# A minibinder against a Variovorax DUF192 protein

The target was a DUF192 domain-containing protein from Variovorax, or possibly one domain of it. Its site spanned a patch of strands, the loops beside them and a stretch of helix.

Target sequence: MRIVSLRSPQAQPFGPVRVAERGWDRTRGLLGRPRLAASEGLLIARCSSVHTVGMRYPIDVVFLDRSGQIVRIVERLKPMRMAWCPGAARVLELNAGQARHLALMPGLKLSGW

Starting binder, 90 residues: DKELKELLELIESAMEFMRSEKEFNEKKKESASGEKAEALAFLIRIADILIERFDKIAEKMKNGTYNPEDDGKKLRILLAALFKVFMPNQ

Structure prediction before any mutation:
């Protein structure tokens, strides 16, 4: 799985972010993986919905369009929940609280993958 | 009680997701033809079936007739079907 640093305009790069492009990595997301370290993330390609069934901790979920623009953020998605954004092209999963810590918001464009 | 409330919230979220997927696919189908239109119609039909079956389990939870052995097994099967059909590469 590829590891990158993500960038937003005029902000410090953040990461490491693992990129799930194909196969089982995309299918399971964070399920069955160690909890992300504080600044770690998981970027899932070709994805517009996530679930936390089987997880034991909340996460932040950032939906990106095809251009890399943030279109929706779901903060502190609890275990046993689902989140979706029809038309989103990628999903960035972060530790709960990280989206706010990084000042992410709809309209910002991320790059670096 | 707390576990049952959590499961009910998951079921209600699953039904909302299915309704959202249905509406999205209905809009896409308006401009689709051939195999694409047929695939979208299938997804719309499956969403309706899943919503109905999730709703039946939710009713049992609300009226106190939920059986963890029987209905819990059905719930796991329905969730697996939802993930496979609507989250196939996630």
């Amino acid at each position: 799985m590829r590891i990158v640093s993500l960038r937003s305009p005029q902000a410090q790069p953040f990461g490491p972010v693992r990129v799930a492009e194909r196969g089982w990595d995309r299918t399971r997301g964070l399920l069955g993986r160690p909890r992300l370290a504080a600044s770690e993330g998981l970027l899932i390609a070709r994805c517009s919905s996530v679930h936390t069934v089987g997880m034991r901790y909340p996460i932040d979920v950032v939906f990106l369009d095809r251009s890399g623009q943030i279109v929706r953020i779901v903060e502190r998605l609890k275990p046993m929940r689902m989140a979706w954004c029809p038309g989103a092209a990628r999903v960035l999963e972060l530790n709960a609280g990280q989206a706010r810590h990084l000042a992410l918001m709809p309209g910002l464009k991320l790059s670096g993958w | 009680d707390k576990e049952l409330k959590e499961l009910l919230e998951l079921i209600e979220s699953a039904m909302e997701f299915m309704r959202s997927e249905k509406e999205f696919n209905e809009k896409k189908k308006e401009s689709a033809s051939g195999e694409k239109a047929e695939a979208l119609a299938f997804l719309i039909r499956i969403a309706d079936i899943l919503i109905e079956r999730f709703d039946k389990i939710a009713e049992k939870m609300k009226n106190g007739t939920y059986n963890p052995e029987d209905d819990g097994k059905k719930l796991r099967i329905l969730l697996a079907a939802l993930f496979k059909v609507f989250m196939p590469n996630q």

Every structure and binding outcome here was computed, and none was measured. Each step applied edits to the template, the best design up to that point.

At the start, binder helix 1 carried L10 against target V53 and M80, F17 against S49, M82 and W84, and F24 against P86 and G87. Helix 3 and the C-terminal tail contributed F83 and M87, both near target H51.

## Helix 1 and the tail on the target strands

Step 1 combined F17Y, F83M and Q90N, and the modelled interface deteriorated. Binder F17 had rested on target S49, M82 and W84, F83 on H51 and V53, and Q90 on V50. The variant had no reliable pose, so the added hydroxyl, lost ring and shorter amide could not be judged separately.

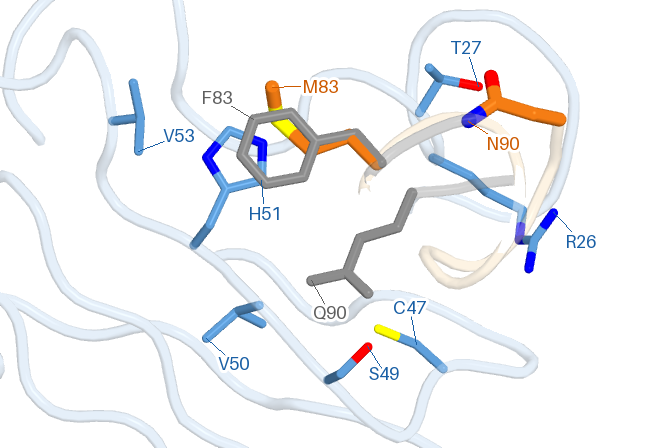
Q90N and F83M overlaid on the earlier pose near target V50, H51 and V53, with old side chains gray, new ones orange and target residues blue. These views use one predicted model apiece and draw its polar contacts as dashes; some don't hold up in repeat predictions, and the text doesn't count them.

In step 2, E9W, E16T and N89Q were expected to reduce affinity sharply. Binder E9 had formed a salt bridge with target R81, while E16 lay against W84 and N89 against R26. Tryptophan cannot keep that charge pairing, one possible cost, but the variant could not be placed with confidence.

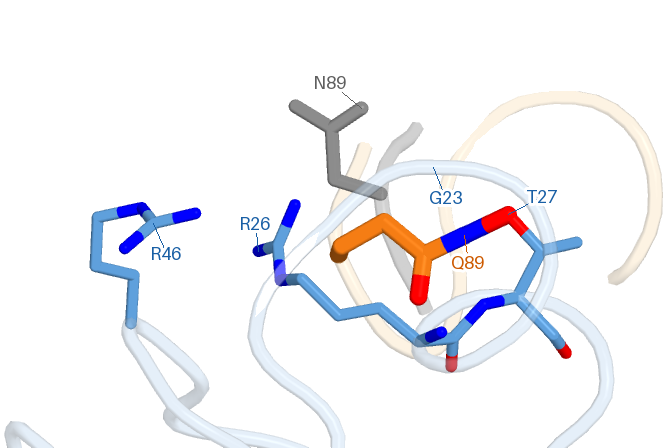
N89Q near target G23, R26 and T27.

With E16D and F17N in step 3, computed binding went down steeply. Both helix 1 residues had touched target W84, and F17 also covered M82. No dependable pose emerged, though short polar side chains would plausibly cover this nonpolar surface poorly.

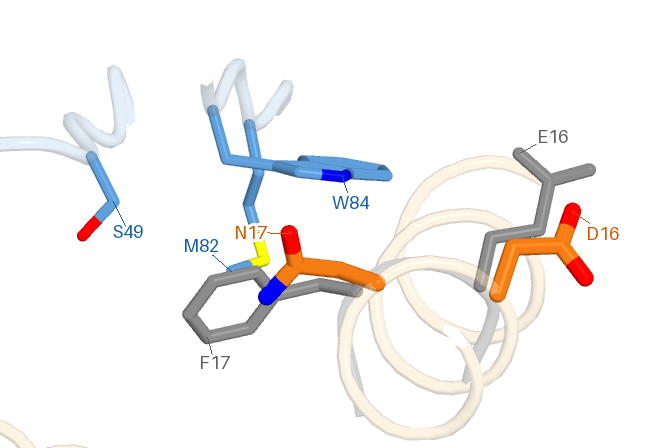
F17N and E16D superimposed on the earlier pose beside target S49, M82 and W84.

Step 4 tried A14Y, S20Y and Q90N, which were expected to hurt badly. Binder A14 had only grazed target M82, S20 had hydrogen-bonded to W84, and Q90 had touched V50. Tyrosines in place of small residues may have crowded the helix 1 face, but the pose was too uncertain to tell.

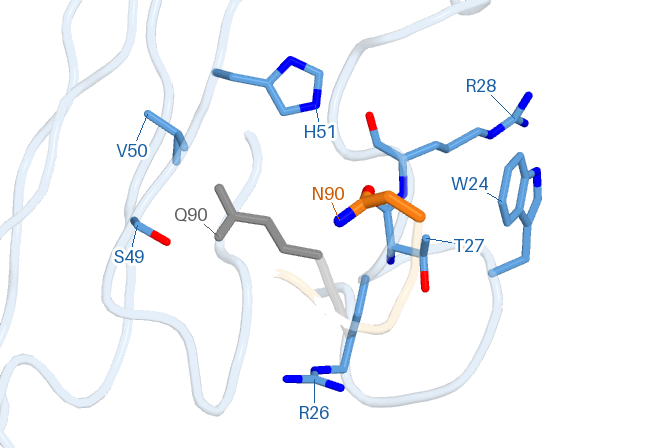
Q90N laid onto the earlier pose near target R26, T27, V50 and H51.

## The surface around target M82

Step 5 introduced L10F and M87F, and the modelled interface improved. In helix 1, F10 kept the leucine's contacts with target V53 and M80 and extended to R81 and M82. In the tail, F87 met the same S49, V50, H51 and M82 as the methionine had. The wider reach at position 10 was the likelier explanation, although neither edit was tested alone. Both entered the template.

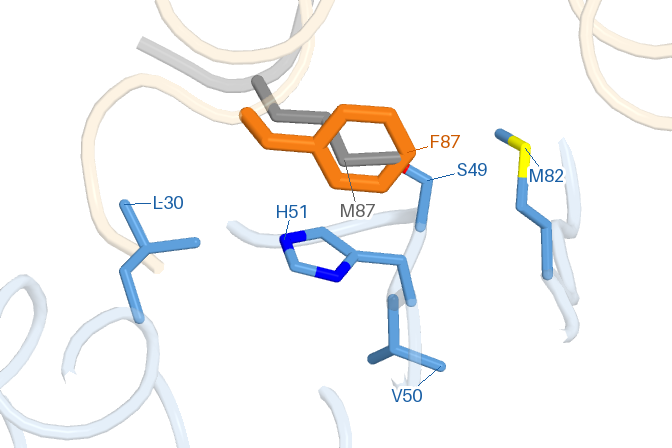
M87F among target S49, V50, H51 and M82.

F10Y, F86M and N89Q, in step 6, were expected to reduce affinity greatly. Binder F10 had occupied the largely nonpolar patch around target V53 and M80, F86 had brushed S49, and N89 had lain by R26. A hydroxyl may be hard to accommodate in that patch, but no trustworthy pose was available to check.

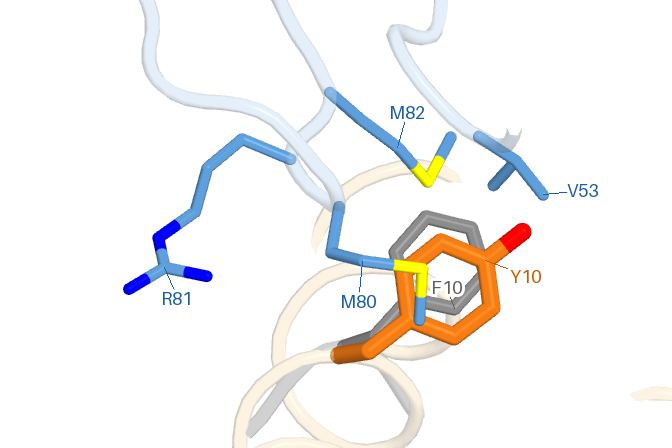
F10Y overlaid on the earlier pose against target V53, M80, R81 and M82.

Step 7 paired F87Y with N89D, and computed binding fell a long way. These tail edits put a hydroxyl on the ring facing target V50, H51 and M82 and a negative charge near R26. Burying the hydroxyl could have been costly, though the variant's placement remained unresolved.

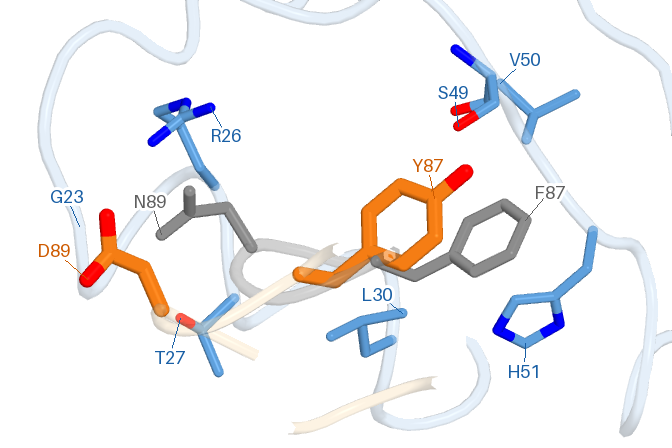
F87Y and N89D superimposed on the earlier pose near target R26, T27, V50 and H51.

After E9M and F17L in step 8, the modelled interface deteriorated severely. Methionine removed the charge that had paired with target R81, and leucine offered M82 and W84 a shorter, branched side chain. Without a credible pose, either edit could have been responsible.

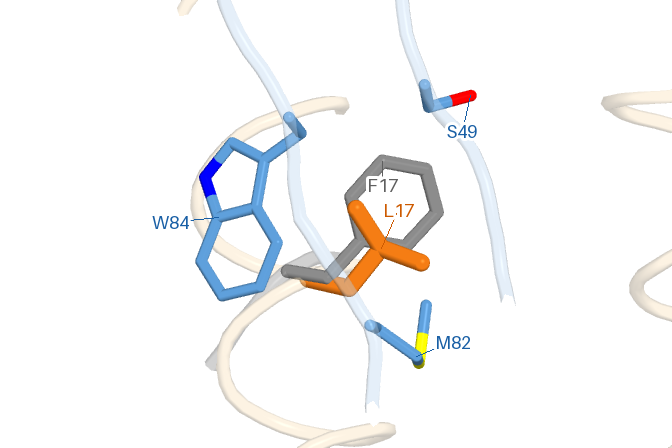
F17L laid onto the earlier pose beside target S49, M82 and W84.

Step 9 made F17Y and N89V, edits expected to hurt considerably. Binder Y17 kept the old ring's packing partners and added a hydrogen bond to target S49, while V89 touched T27 instead of R26. These contacts did not explain the drop.

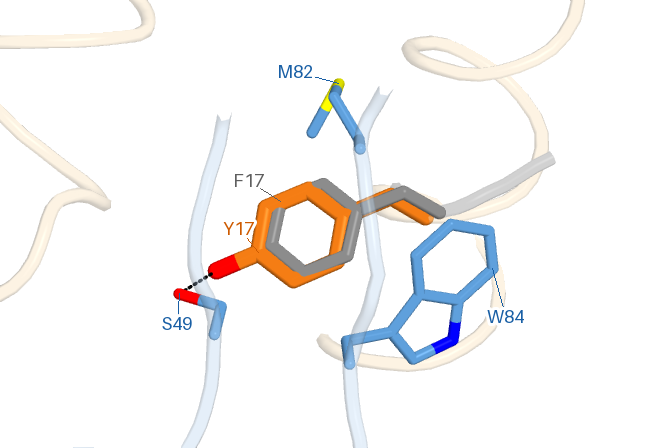
F17Y beside target S49, M82 and W84.

S13D and F17M came in step 10 and were expected to enhance affinity. Binder S13 had scarcely reached target M82 and W84. D13 formed a salt bridge with R81, hydrogen-bonded to the M82 backbone and packed against M82. M17 gave up S49 but kept M82 and W84, and binder E21 gained contact with P86. A carboxylate suits both the arginine and a backbone amide, and flexible methionine may have fitted well beside it. The pair was carried forward, with the credit shared.

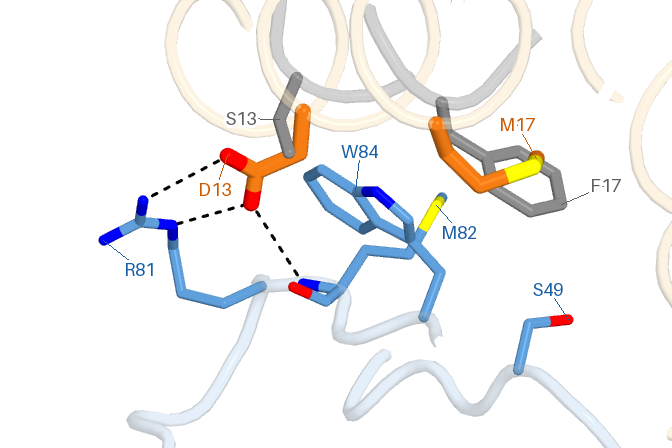
F17M and S13D near target S49, R81, M82 and W84.

## Target W84, the P86 loop and neighbouring strands

In step 11, S20H and F24D sent computed binding far down. Binder H20 hydrogen-bonded to target W84, which the serine in this template had only skimmed. D24 retained P86 but lost G87, and D13 lost its bond to the M82 backbone. New hydrogen bonds from binder F86, N89 and Q90 did not compensate. A charge was probably a poor substitute for a ring lying over proline and glycine.

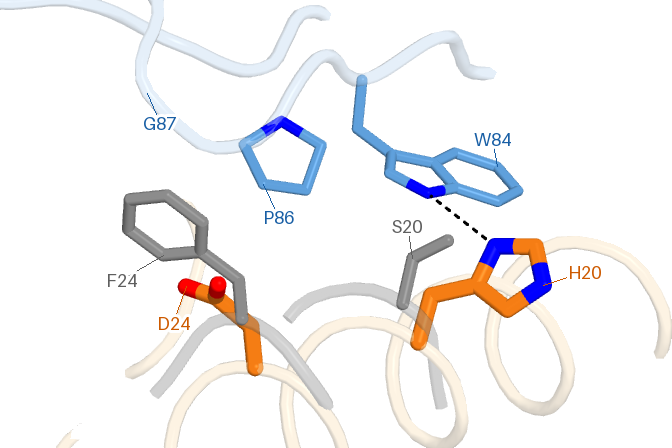
F24D and S20H beside target W84, P86 and G87.

Step 12 brought E21Y, L78K and F87M, which were expected to help. Binder E21 had touched only target P86, whereas Y21 packed on both S49 and P86 and hydrogen-bonded to S48, including its backbone. The backbone of binder F86 also bonded to S49. Position 78 in helix 3 had no steady target contact either way, and M87 kept the phenylalanine's partners. Tyrosine's combination of ring and hydroxyl seemed the likeliest contributor, though it was not isolated. All three edits joined the template.

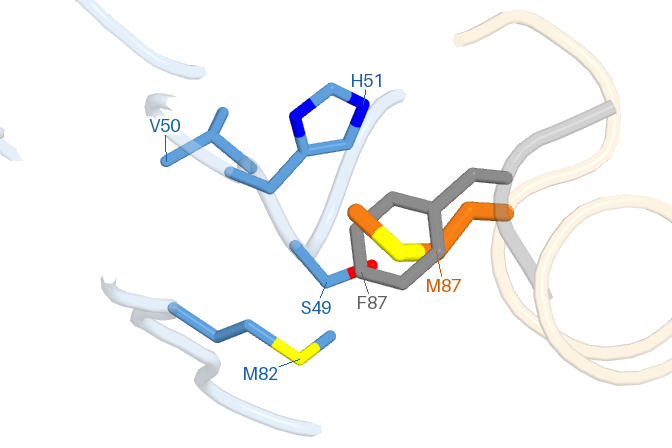
F87M among target S49, V50, H51 and M82.

With M17F, A39K and R76L in step 13, the modelled interface deteriorated markedly. Binder F17 still met target M82 and W84, and positions 39 and 76 had no lasting target contact before or after. Binder S20, Y21 and F24 gained packing on W84, but F10 lost its contact with H51, D13 its packing on M82, and E16 its contact with W84. The rigid ring may have shifted helix 1, or the other edits may have disturbed the binder's fold.

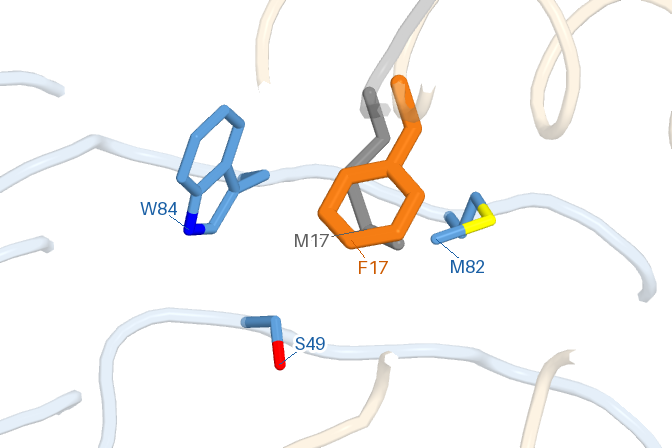
M17F beside target S49, M82 and W84.

Step 14 tested F10L, F24Y and E26K, and a large loss of affinity was predicted. Binder L10 no longer reached target H51, Y24 traded G87 for W84, and position 26 stayed off the interface. Y21 lost its bond to the S48 backbone, while S20 lost its bond to W84. Despite some new packing around W84, helix 1 appeared to have settled less favorably.

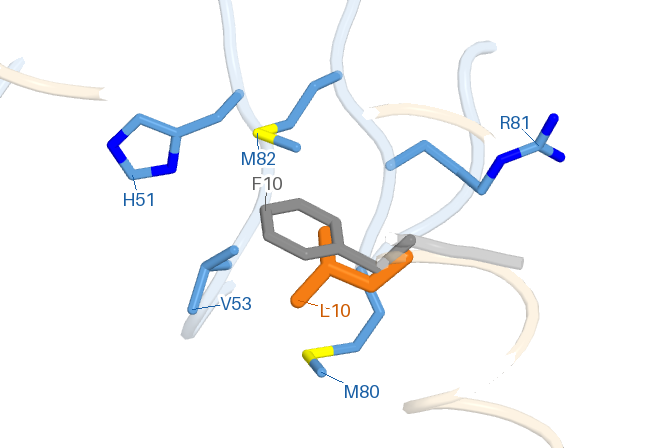
F10L against target H51, V53, M80, R81 and M82.

F24Y and L82V left computed binding about level in step 15, and the template was retained. Binder Y24 covered target P86 and G87 as phenylalanine had, and S20 gained contact with P86. V82 in helix 3 lost only a faint touch on target M82. This tolerance of Y24 pointed toward F10L or E26K as the trouble in step 14.

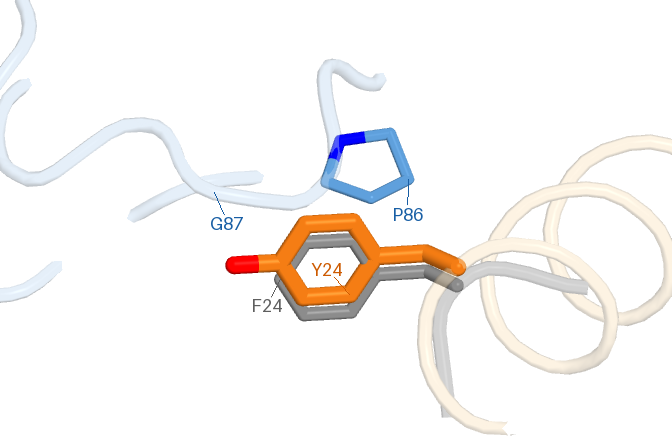
F24Y over target P86 and G87.

In step 16, F24Y with N89Y made little difference to the modelled interface, and neither was adopted. Binder Y24 again lay on target P86 and G87. N89 had hydrogen-bonded to R26 and, through its backbone, to T27, whereas Y89 hardly met R26. Those tail bonds therefore seemed dispensable in this template.

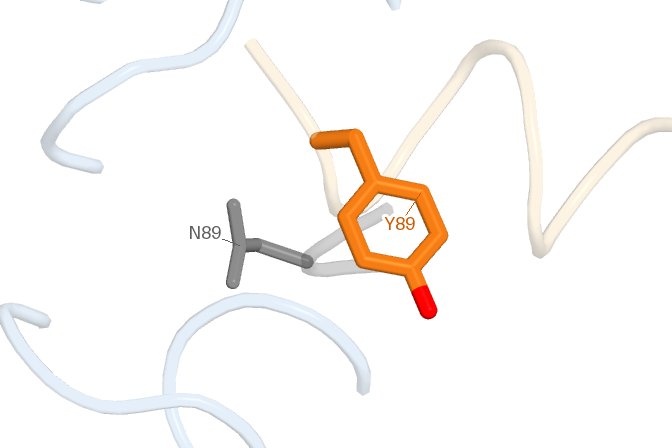
N89Y with the old binder laid onto the new pose, and no target residue close enough to be drawn.

## The interface as a whole

The best design came from step 12. It differed from the start by L10F, S13D, F17M, E21Y and L78K, with position 87 back at methionine. Its predicted binding was far better than the starting binder's, and its interface was modelled with confidence.

Final sequence: DKELKELLEFIEDAMEMMRSYKEFNEKKKESASGEKAEALAFLIRIADILIERFDKIAEKMKNGTYNPEDDGKKLRIKLAALFKVFMPNQ

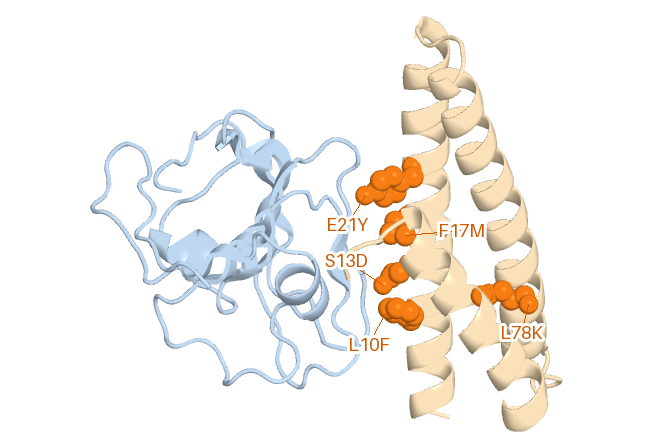
The final complex, with the target pale blue, the binder pale orange and side chains that differ from the start as orange spheres.

The predictions favored a helix 1 face with nonpolar packing and well-placed polar groups. Binder F10 covered target H51, V53 and M80 through M82, and D13 paired with R81 and the M82 backbone. Flexible M17 lay on M82 and W84, Y21 linked S48 with P86, and phenylalanine or tyrosine at 24 covered P86 and G87. Binder E16 and small S20 flanked target W84. At the other end of the binder, F83 met target H51, and position 87 took methionine or phenylalanine against S49 through H51 and M82.

The predictions disfavored variants with tyrosine at binder positions 10, 17 or 87, a short polar residue at 17, bulk at 20, aspartate at 24, or no acid at 9. Because edits always came in groups, these remained cautions about combinations, and extra hydrogen bonds did not reliably raise predicted affinity.